Substitutions in an antibody Fv against pyrimidine/purine nucleoside phosphorylase

The target was pyrimidine/purine nucleoside phosphorylase from Acinetobacter baylyi. Its site consisted of several strands and their neighboring loops. All structures and outcomes described here were computed predictions, and none was measured in an experiment.

Target sequence: MSSAQFDHVTVIKKSNVYFGGLCISHTVQFEDGTKKTLGVILPTEQPLTFETHVPERMEIISGECRVKIADSTESELFRAGQSFYVPGNSLFKIETDEVLDYVCHLEG

Starting Fv: VH: EVQLVESGGGLVKPGGSLRLSCAASGFTFSKYKMHWVRQTPEKRLEWVATIFINPSTTYFPDSVKGRFTISRDNAKNSLYLQMNSLRAEDTAVYYCARNLLLEPYESGFIMDVWGQGTTVTVSS VL: DIVMTQTPLSLSVTPGQPASISCKSSQRLLEYNNKYLLNWYLQKPGQSPQLLIYYASSRASGVPDRFSGSGSGTDFTLKISRVEAEDVGVYYCMQTLYDPYTFGGGTKVEIK

Backbone model:
């Protein structure tokens, strides 16, 4: 039952820019103080490695990606409507051959 | 004062095993990502292993993956490197290193404190 | 693997004169949250490495302001505005953006 939109949120104007613009996101803040990021990853030529501070659930909104979580040697495929979880103080690697839309749910 | 002191180096035959230890003091060990870096006889520096603050997350280059394991005991302020199936090319001085404390959304393997190193020689 | 190429291999400097060390990566090092994941270390004779610069241009705690780092993309530079006797040693750059994380081959700095 994931909604197509978030209502009544504060949008932080400064974007989060990773890998020279291959990944760009904006932080939204809810009335209870929780935060999420809404982002886009452009097609990758090599895996992008992201370090996590708090636990994250990556919800794929549009597109398809291949992900290795933490020290896993196995790549997993995720499409629109699917999510993957990354522990806090850890990392994941992500690749996509197309424009990927996602929501990062900061679980900490 | 922040200190890292390595121990456990020595001479070992090819195919053998060795366990290195690193004793940490002067800081809250459990809050830091930790590394092992080695320096070859040719003086090249090579990243060897990392253990995250989440100690179940470890990370290795392909050159040692499957042969080396890294662990930590936060109660004893200690970092370990278990080296198995040792080869001549593993001969090096092994340094324990602490990662700089990062802000949220930052990344980097930034070794702000290094130990004095312990020498591992793999030779027949 | 990303190869980090340092030039020169060796540098002999008159005390009080500037020095400049180049580090060139075999691939572009793209920014991570507006930071280049490129570090500089100094290993003085008989010592372990010590951090000088991180994020290409940020000085580590206790590092004198005569050390400065700059660069982008494939080309990174460490400058010492006035070399002092305690600056002797081998300087290494390191990239930590793309796995495996790699060091440069080193630049030896000496006083002549």
């Amino acid at each position: 039952m994931s909604s197509a939109q978030f209502d009544h949120v504060t949008v932080i104007k400064k974007s989060n820019v990773y890998f020279g613009g291959l990944c760009i996101s904006h932080t939204v803040q809810f009335e209870d103080g929780t935060k999420k990021t809404l982002g886009v990853i452009l097609p990758t030529e090599q895996p992008l490695t992201f370090e996590t501070h708090v636990p994250e659930r990556m919800e794929i909104i549009s597109g398809e990606c291949r992900v290795k979580i933490a020290d896993s040697t196995e790549s997993e495929l995720f499409r629109a409507g699917q999510s993957f979880y990354v522990p806090g103080n850890s990392l994941f690697k992500i690749e996509t051959d197309e424009v990927l839309d996602y929501v990062c749910h900061l679980e900490g | 004062e922040v200190q890292l002191v390595e121990s456990g180096g020595g001479l070992v035959k090819p195919g053998g095993s060795l366990r290195l230890s690193c004793a940490a003091s002067g800081f809250t060990f459990s809050k830091y990502k930790m590394h092992w870096v080695r320096q070859t006889p040719e003086k090249r520096l090579e990243w060897v292993a990392t253990i995250f603050i989440n100690p179940s997350t470890t990370y290795f280059p392909d050159s040692v993956k499957g042969r080396f394991t890294i662990s930590r005991d936060n109660a004893k302020n200690s970092l370990y490197l278990q080296m198995n199936s040792l080869r001549a090319e593993d001969t090096a001085v092994y340094y324990c290193a602490r990662n700089l404390l990062l802000e949220p959304y930052e990344s980097g393997f930034i070794m702000d404190v290094w130990g004095q190193g312990t020498t591992v020689t793999v030779s027949s | 693997d990303i190869v980090m190429t340092q030039t020169p291999l060796s540098l002999s400097v008159t005390p009080g004169q500037p020095a400049s060390i180049s580090c060139k990566s075999s691939q572009r090092l793209l920014e991570y949250n507006n930071k280049y994941l490129l570090n500089w270390y100094l290993q003085k004779p008989g010592q372990s490495p010590q951090l000088l610069i991180y994020y290409a241009s940020s000085r580590a705690s206790g590092v004198p302001d005569r050390f400065s780092g700059s660069g982008s993309g494939t080309d990174f530079t460490l400058k010492i505005s006035r070399v002092e006797a305690e600056d002797v040693g081998v300087y290494y750059c390191m990239q930590t953006l793309y796995d495996p994380y790699t060091f440069g081959g080193g630049t030896k700095v000496e006083i002549k």

Binder residues carry the label HC (heavy chain) or LC (light chain), and unlabeled residues belong to the target. Numbering runs sequentially along each chain and follows no antibody scheme.

In the starting model, CDR-L1 ran along Val17 to Gly20, making backbone hydrogen bonds and setting LC Tyr32 against Tyr18, Phe19 and Phe50. CDR-L3 also touched Phe19, while CDR-H2 covered Gly88 to Leu91. Salt bridges joined HC Lys33 to Glu51 and LC Asp99 to Lys93.

Step 1 looked at LC E31Q, and the predicted call was slightly reduced binding. LC Glu31, in CDR-L1, paired its backbone with those of Phe19 and Gly20, and glutamine kept both hydrogen bonds. The substitution removed a negative charge with little change in size, but the contacts did not explain the small loss. The starting design remained the running best.

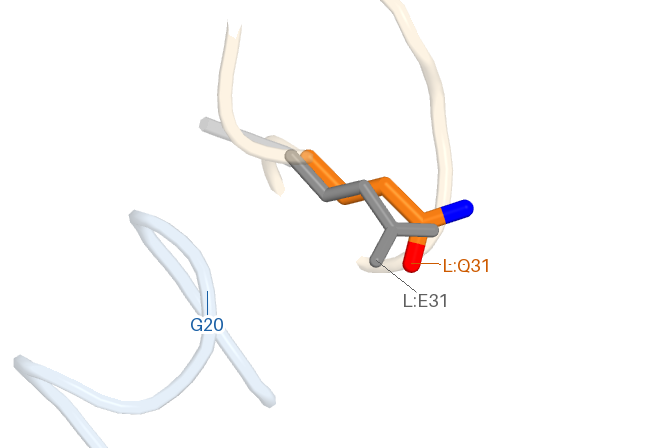
LC E31Q beside Gly20, with the old side chain in gray, the new one in orange and the target in blue. Throughout, dashed lines are the polar contacts of just the one model drawn; only those that persist from model to model count as bonds in the text.

In step 2, the predicted binding change for HC T58Y was a decrease. HC Thr58, in CDR-H2, had hydrogen-bonded to Asp71, which the tyrosine only grazed. HC Lys65 gained a salt bridge to Asp71, but CDR-H2 lost packing against Glu51, Ala70 and Asn89. The large ring may have shifted the loop away from its earlier fit.

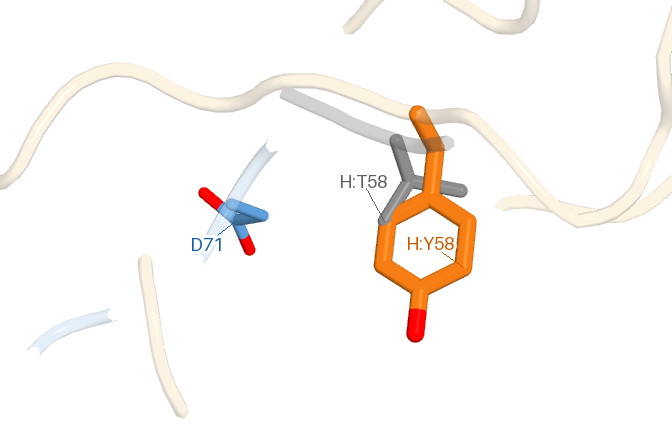
HC T58Y shown with Asp71 of the target.

Following LC E31M in step 3, the target was expected to be bound worse than by the running best. Methionine kept the backbone hydrogen bond to Phe19 and lost the one to Gly20. Together with the glutamine result, this suggested that a polar side chain, preferably an acidic one, helped hold this part of CDR-L1 in place.

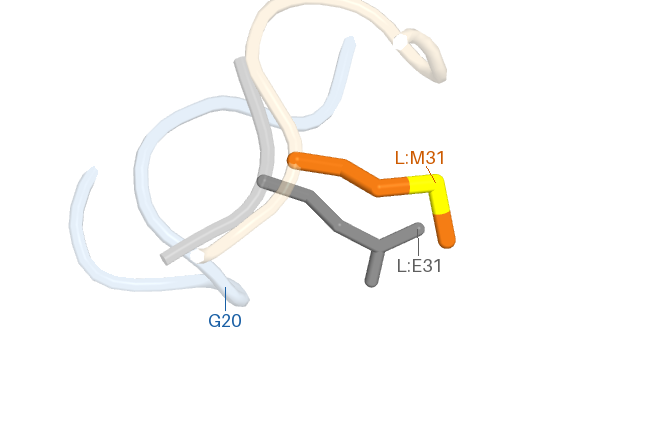
LC E31M shown with Gly20 of the target.

In step 4, it seemed that HC S56K, when placed in the running best, was inconsequential for predicted binding. Serine and lysine at this CDR-H2 position both lay at the edge of contact with Asp71. The added positive charge formed no salt bridge despite the nearby acid, and the substitution was not kept.

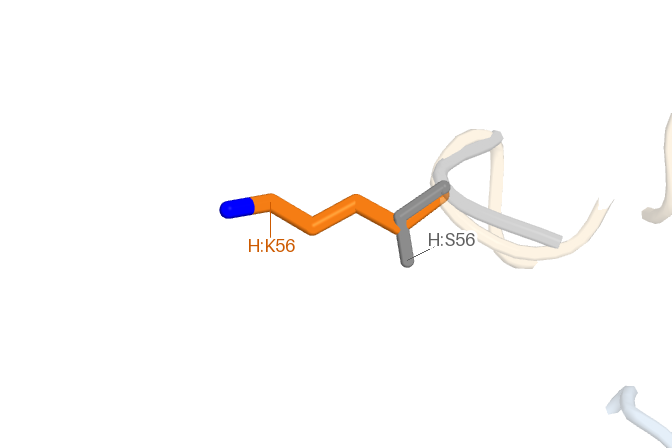
HC S56K, with no target residue near enough to be drawn.

Step 5 examined LC Y32V, and the predicted call was greatly reduced binding. The tyrosine had rested against three aromatic residues, Tyr18, Phe19 and Phe50, whereas valine reached only the first two. LC Asn33 also lost its packing on Tyr18, and HC Ser107 came away from Glu51. A short, branched side chain probably could not span this aromatic patch.

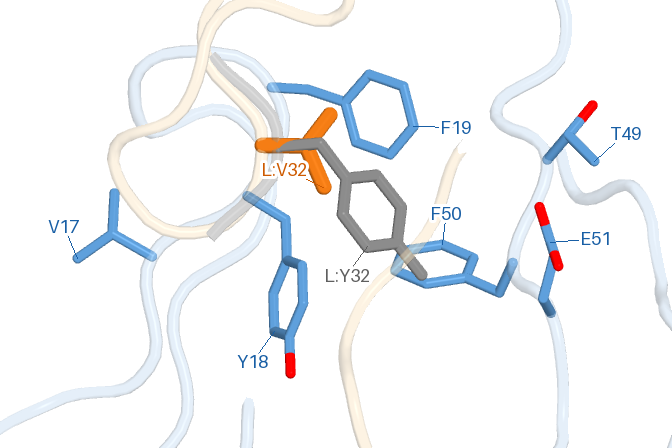
LC Y32V among Val17, Tyr18, Phe19, Thr49, Phe50 and Glu51.

The computed binding change for LC N33M, in step 6, was an increase. Methionine preserved this CDR-L1 position's backbone hydrogen bond to Val17 and its packing on Tyr18, and it added contact with Asn16. Its longer, flexible, largely nonpolar side chain likely covered more of the strand. This design became the running best.

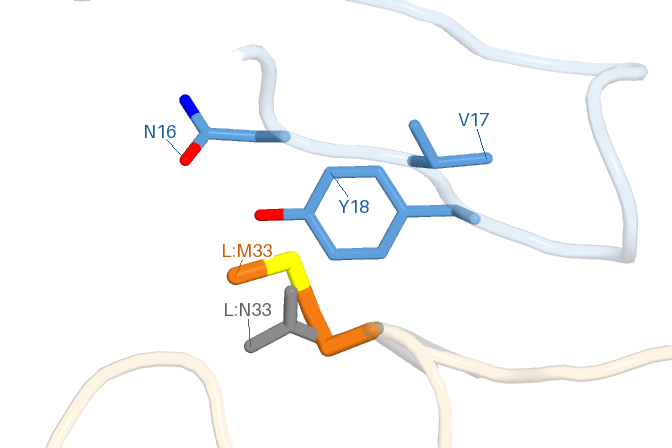
LC N33M alongside Asn16, Val17 and Tyr18.

After HC S107A in step 7, the target was predicted to be bound about as well as by the running best. Alanine in CDR-H3 still lay against Glu51 but lacked the hydroxyl for serine's hydrogen bond. Either that bond mattered little or a new one, from LC Tyr32 to the Glu51 backbone, offset it. Serine was retained.

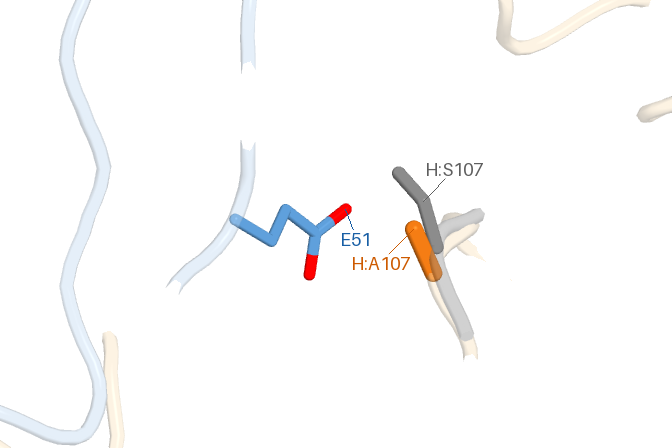
HC S107A next to Glu51.

Placed in the running best at step 8, HC L101P appeared slightly unfavorable to modelled binding. Neither residue at this CDR-H3 position made lasting contact with the target. Elsewhere, HC Phe52 lost contact with Glu51 and LC Gln27 lost its hydrogen bond to Gln46. Any effect was presumably indirect, perhaps from proline constraining the loop's backbone.

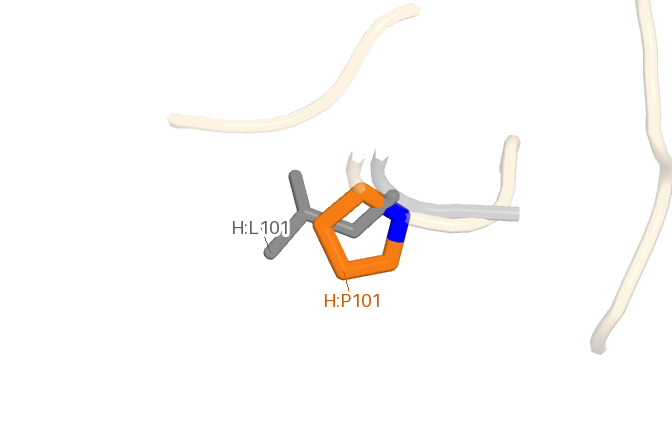
HC L101P, with no target residue within drawing range.

Step 9 looked at LC L30Y, which was predicted to reduce binding. LC Leu30, in CDR-L1, touched Phe19, and tyrosine extended that contact to Gly20. Across the interface, however, HC Asn54 lost both its backbone hydrogen bond and its packing with Asn89. Accommodating the ring may have cost more elsewhere than it gained locally.

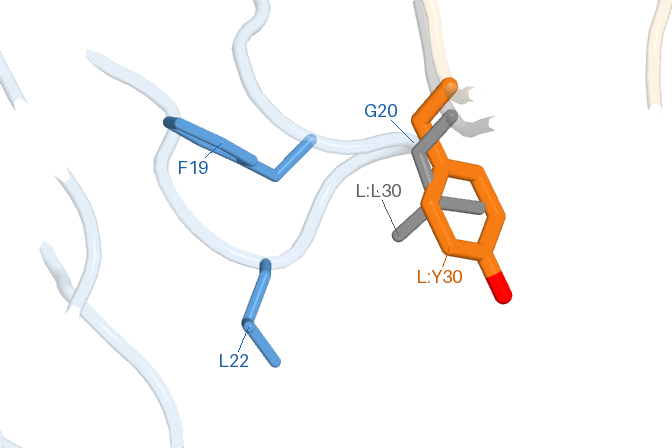
LC L30Y near Phe19, Gly20 and Leu22.

For HC E106N, in step 10, the predicted binding change was a large decrease. Both glutamate and asparagine at this CDR-H3 position only brushed Glu51, so direct contacts did not explain the result. The pose shifted, with the heavy chain gaining contacts at Asp71 and losing some at Asn89 and Ala70. The glutamate may have supported the loop's shape or the docking orientation.

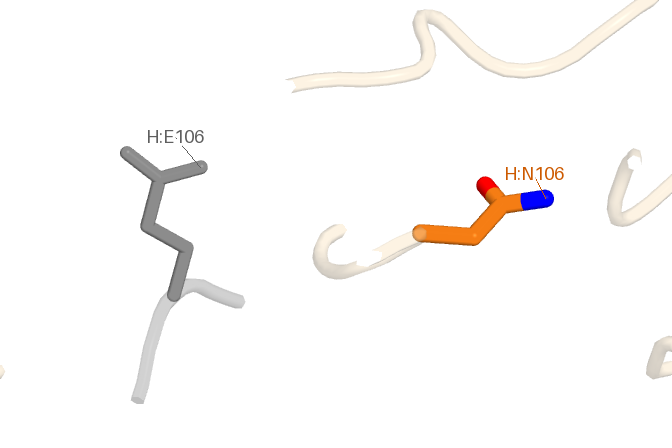
HC E106N with the old binder laid onto the new pose and no target residue close enough to be drawn.

Following LC Y98L in step 11, the target was expected to be bound less well than by the running best. LC Tyr98, in CDR-L3, had bridged Phe19 and Gln46, while leucine touched only Gln46. The loss of aromatic packing against Phe19 was the likely cost.

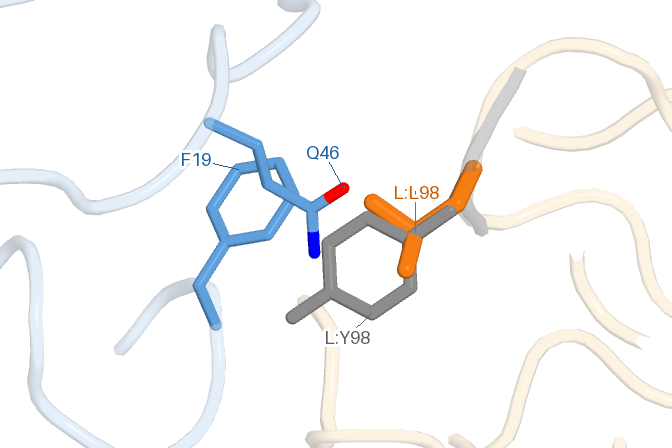
LC Y98L with Phe19 and Gln46.

In step 12, HC P104Q seemed to make little difference to the predicted binding of the running best. The CDR-H3 proline had rested on His53, whereas glutamine only skimmed His53, Val54 and Leu106. The loop lost hydrogen bonds to Glu51 and gained one from HC Tyr105 to Thr27, so the changes may have roughly cancelled. Proline stayed.

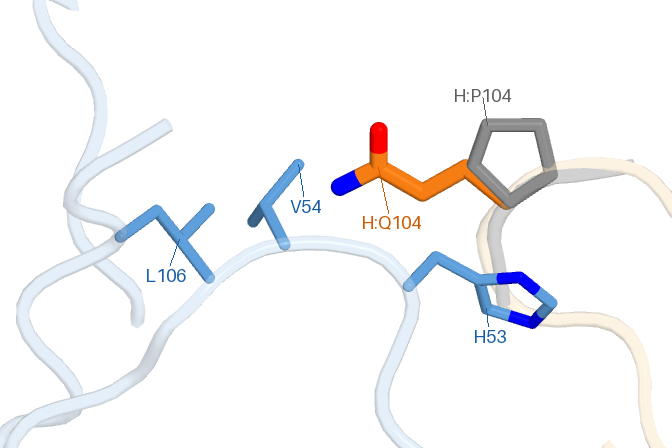
HC P104Q near His53, Val54 and Leu106.

Step 13 tried HC F52H, and the predicted call was reduced binding. HC Phe52, in CDR-H2, had lain across Glu51, Asn89, Ser90 and Leu91. Histidine kept only Glu51 and Leu91, suggesting that its smaller, more polar ring filled this surface less well.

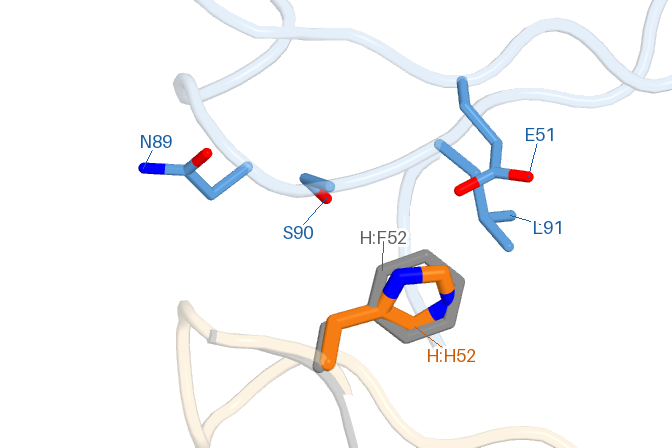
HC F52H against Glu51, Asn89, Ser90 and Leu91.

The modelled binding change for LC M33L, in step 14, was a decrease. Leucine made the same contacts with Asn16, Val17 and Tyr18, so these did not account for the difference, although HC Asn54 lost its backbone bond to Asn89. Unbranched methionine may have fitted the strand more easily, and it was retained.

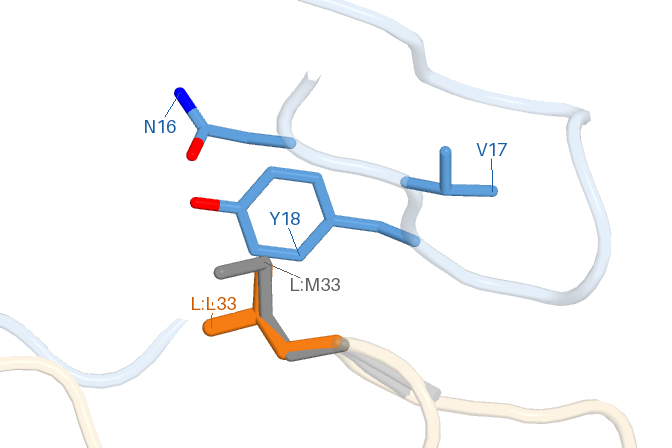
LC M33L alongside Asn16, Val17 and Tyr18.

With HC N54Y in step 15, the target was predicted to be bound about as well as by the running best. Tyrosine gave up the asparagine's packing on Asn89 but still hydrogen-bonded to that residue through its own backbone. Reliance on the main chain may explain why this CDR-H2 position tolerated a much larger residue. The substitution was not carried forward.

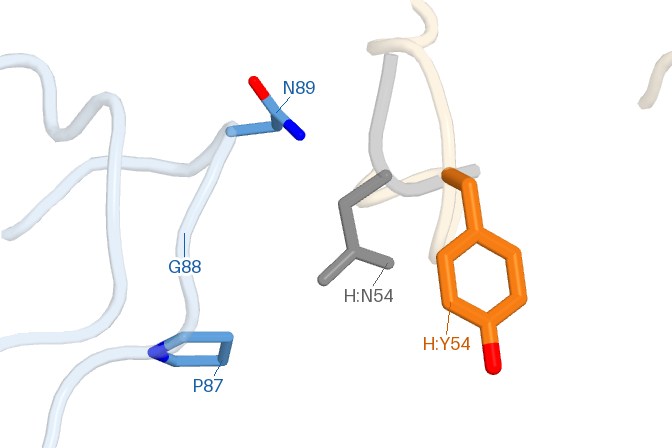
HC N54Y beside Pro87, Gly88 and Asn89.

In step 16, it seemed that LC Y32L, when placed in the running best, was unfavorable to predicted binding. Like valine, leucine touched Tyr18 and Phe19 but missed Phe50. Hydrophobic character alone was apparently insufficient, and both results pointed to the reach and flat face of the tyrosine ring.

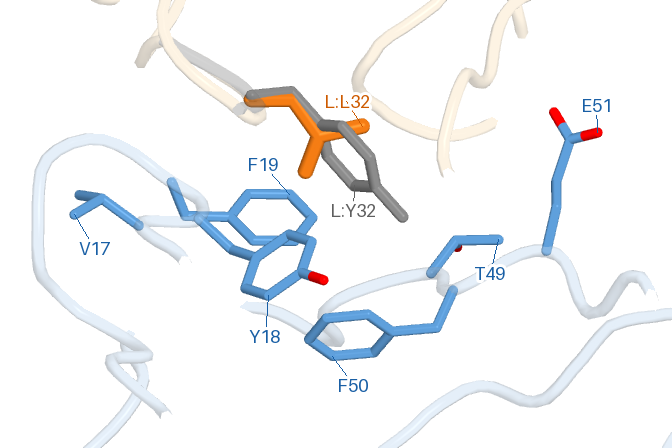
LC Y32L among Val17, Tyr18, Phe19, Thr49, Phe50 and Glu51.

Step 17 examined HC F52W, which was computed to reduce binding. Tryptophan stayed against Asn89, Ser90 and Leu91 and traded packing on Glu51 for a hydrogen bond. Its neighbors lost contacts: HC Asn54 its backbone bond to Asn89, HC Thr58 its bond to Asp71, and HC Tyr59 its packing on Leu91. With histidine also disfavored, phenylalanine appeared to be the closest fit of the three rings.

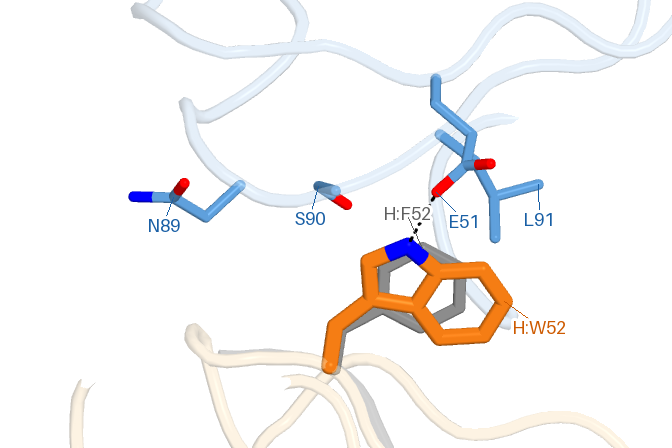
HC F52W against Glu51, Asn89, Ser90 and Leu91.

In step 18, the predicted binding change for LC N34E was a slight increase. LC Asn34, in CDR-L1, had made only glancing contact with Lys14 and Val17. Glutamate, longer and negatively charged, formed a salt bridge with Lys14. The gain may have been modest because water competes for charged groups at an interface's edge. This design, which also carried LC N33M, became the running best.

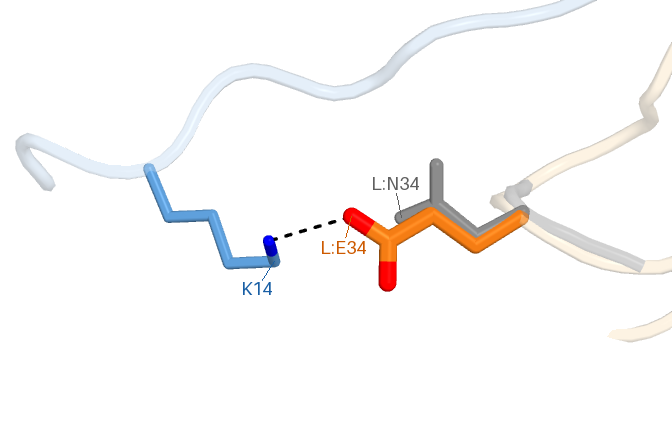
LC N34E next to Lys14.

Following LC L30P in step 19, the target was expected to be bound better than by the running best. Leucine had touched Phe19, and proline lay against both Phe19 and Gly20. Tyrosine had reached the same pair and fared worse, so the added contact alone was not the explanation. Compact proline may have made it without crowding, while steadying the backbone beside the hydrogen bonds of LC Glu31. The substitution was kept.

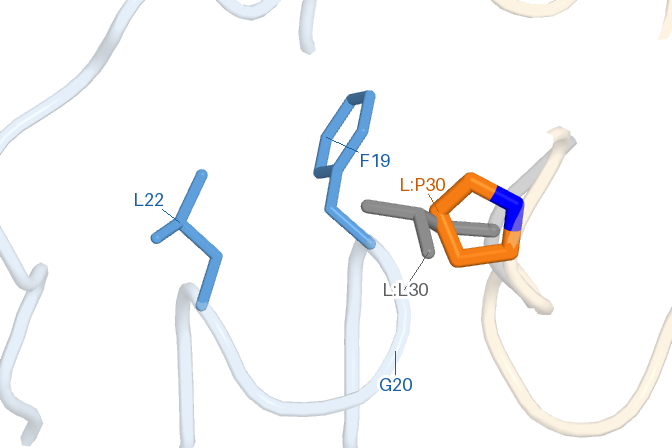
LC L30P near Phe19, Gly20 and Leu22.

The best design overall was LC L30P+N33M+N34E, with the heavy chain unchanged. It was predicted to bind far better than the starting Fv, and its interface was modelled with confidence.

Final Fv: VH: EVQLVESGGGLVKPGGSLRLSCAASGFTFSKYKMHWVRQTPEKRLEWVATIFINPSTTYFPDSVKGRFTISRDNAKNSLYLQMNSLRAEDTAVYYCARNLLLEPYESGFIMDVWGQGTTVTVSS VL: DIVMTQTPLSLSVTPGQPASISCKSSQRLPEYMEKYLLNWYLQKPGQSPQLLIYYASSRASGVPDRFSGSGSGTDFTLKISRVEAEDVGVYYCMQTLYDPYTFGGGTKVEIK

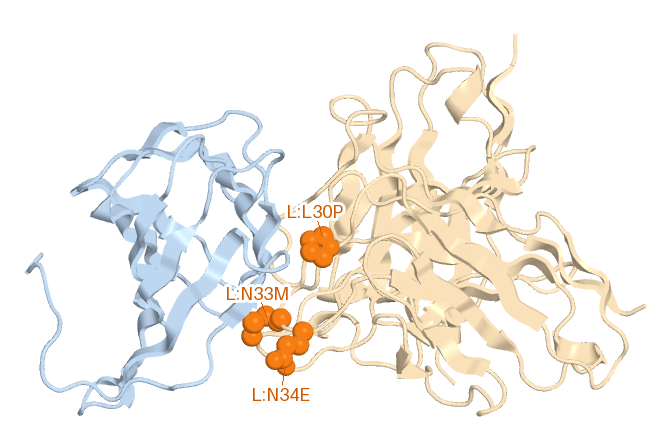
The whole final complex, with the target in pale blue, the binder in pale orange and the side chains of LC L30P+N33M+N34E as orange spheres.

For this target, the predictions favored a CDR-L1 that paired its backbone with Val17, Phe19 and Gly20 and matched the surface around them. That meant compact proline at LC 30, glutamate at LC 31, an aromatic ring reaching Phe50 at LC 32, flexible methionine over Asn16 and Tyr18 at LC 33, and an acid facing Lys14 at LC 34. They also favored tyrosine at LC 98 against Phe19 and phenylalanine at HC 52 across Asn89 to Leu91. The salt bridges from HC Lys33 to Glu51 and from LC Asp99 to Lys93 remained in the final model, though neither was tested by substitution.

The predictions argued against aliphatic replacements for LC Tyr32 or LC Tyr98, tyrosine at LC 30 or HC 58, and a smaller or larger ring at HC 52. They also disfavored replacing HC Glu106 with asparagine and, slightly, HC Leu101 with proline, although those residues had little or no contact with the target. HC 54, 56, 104 and 107 each tolerated the one substitution tried, without a predicted gain.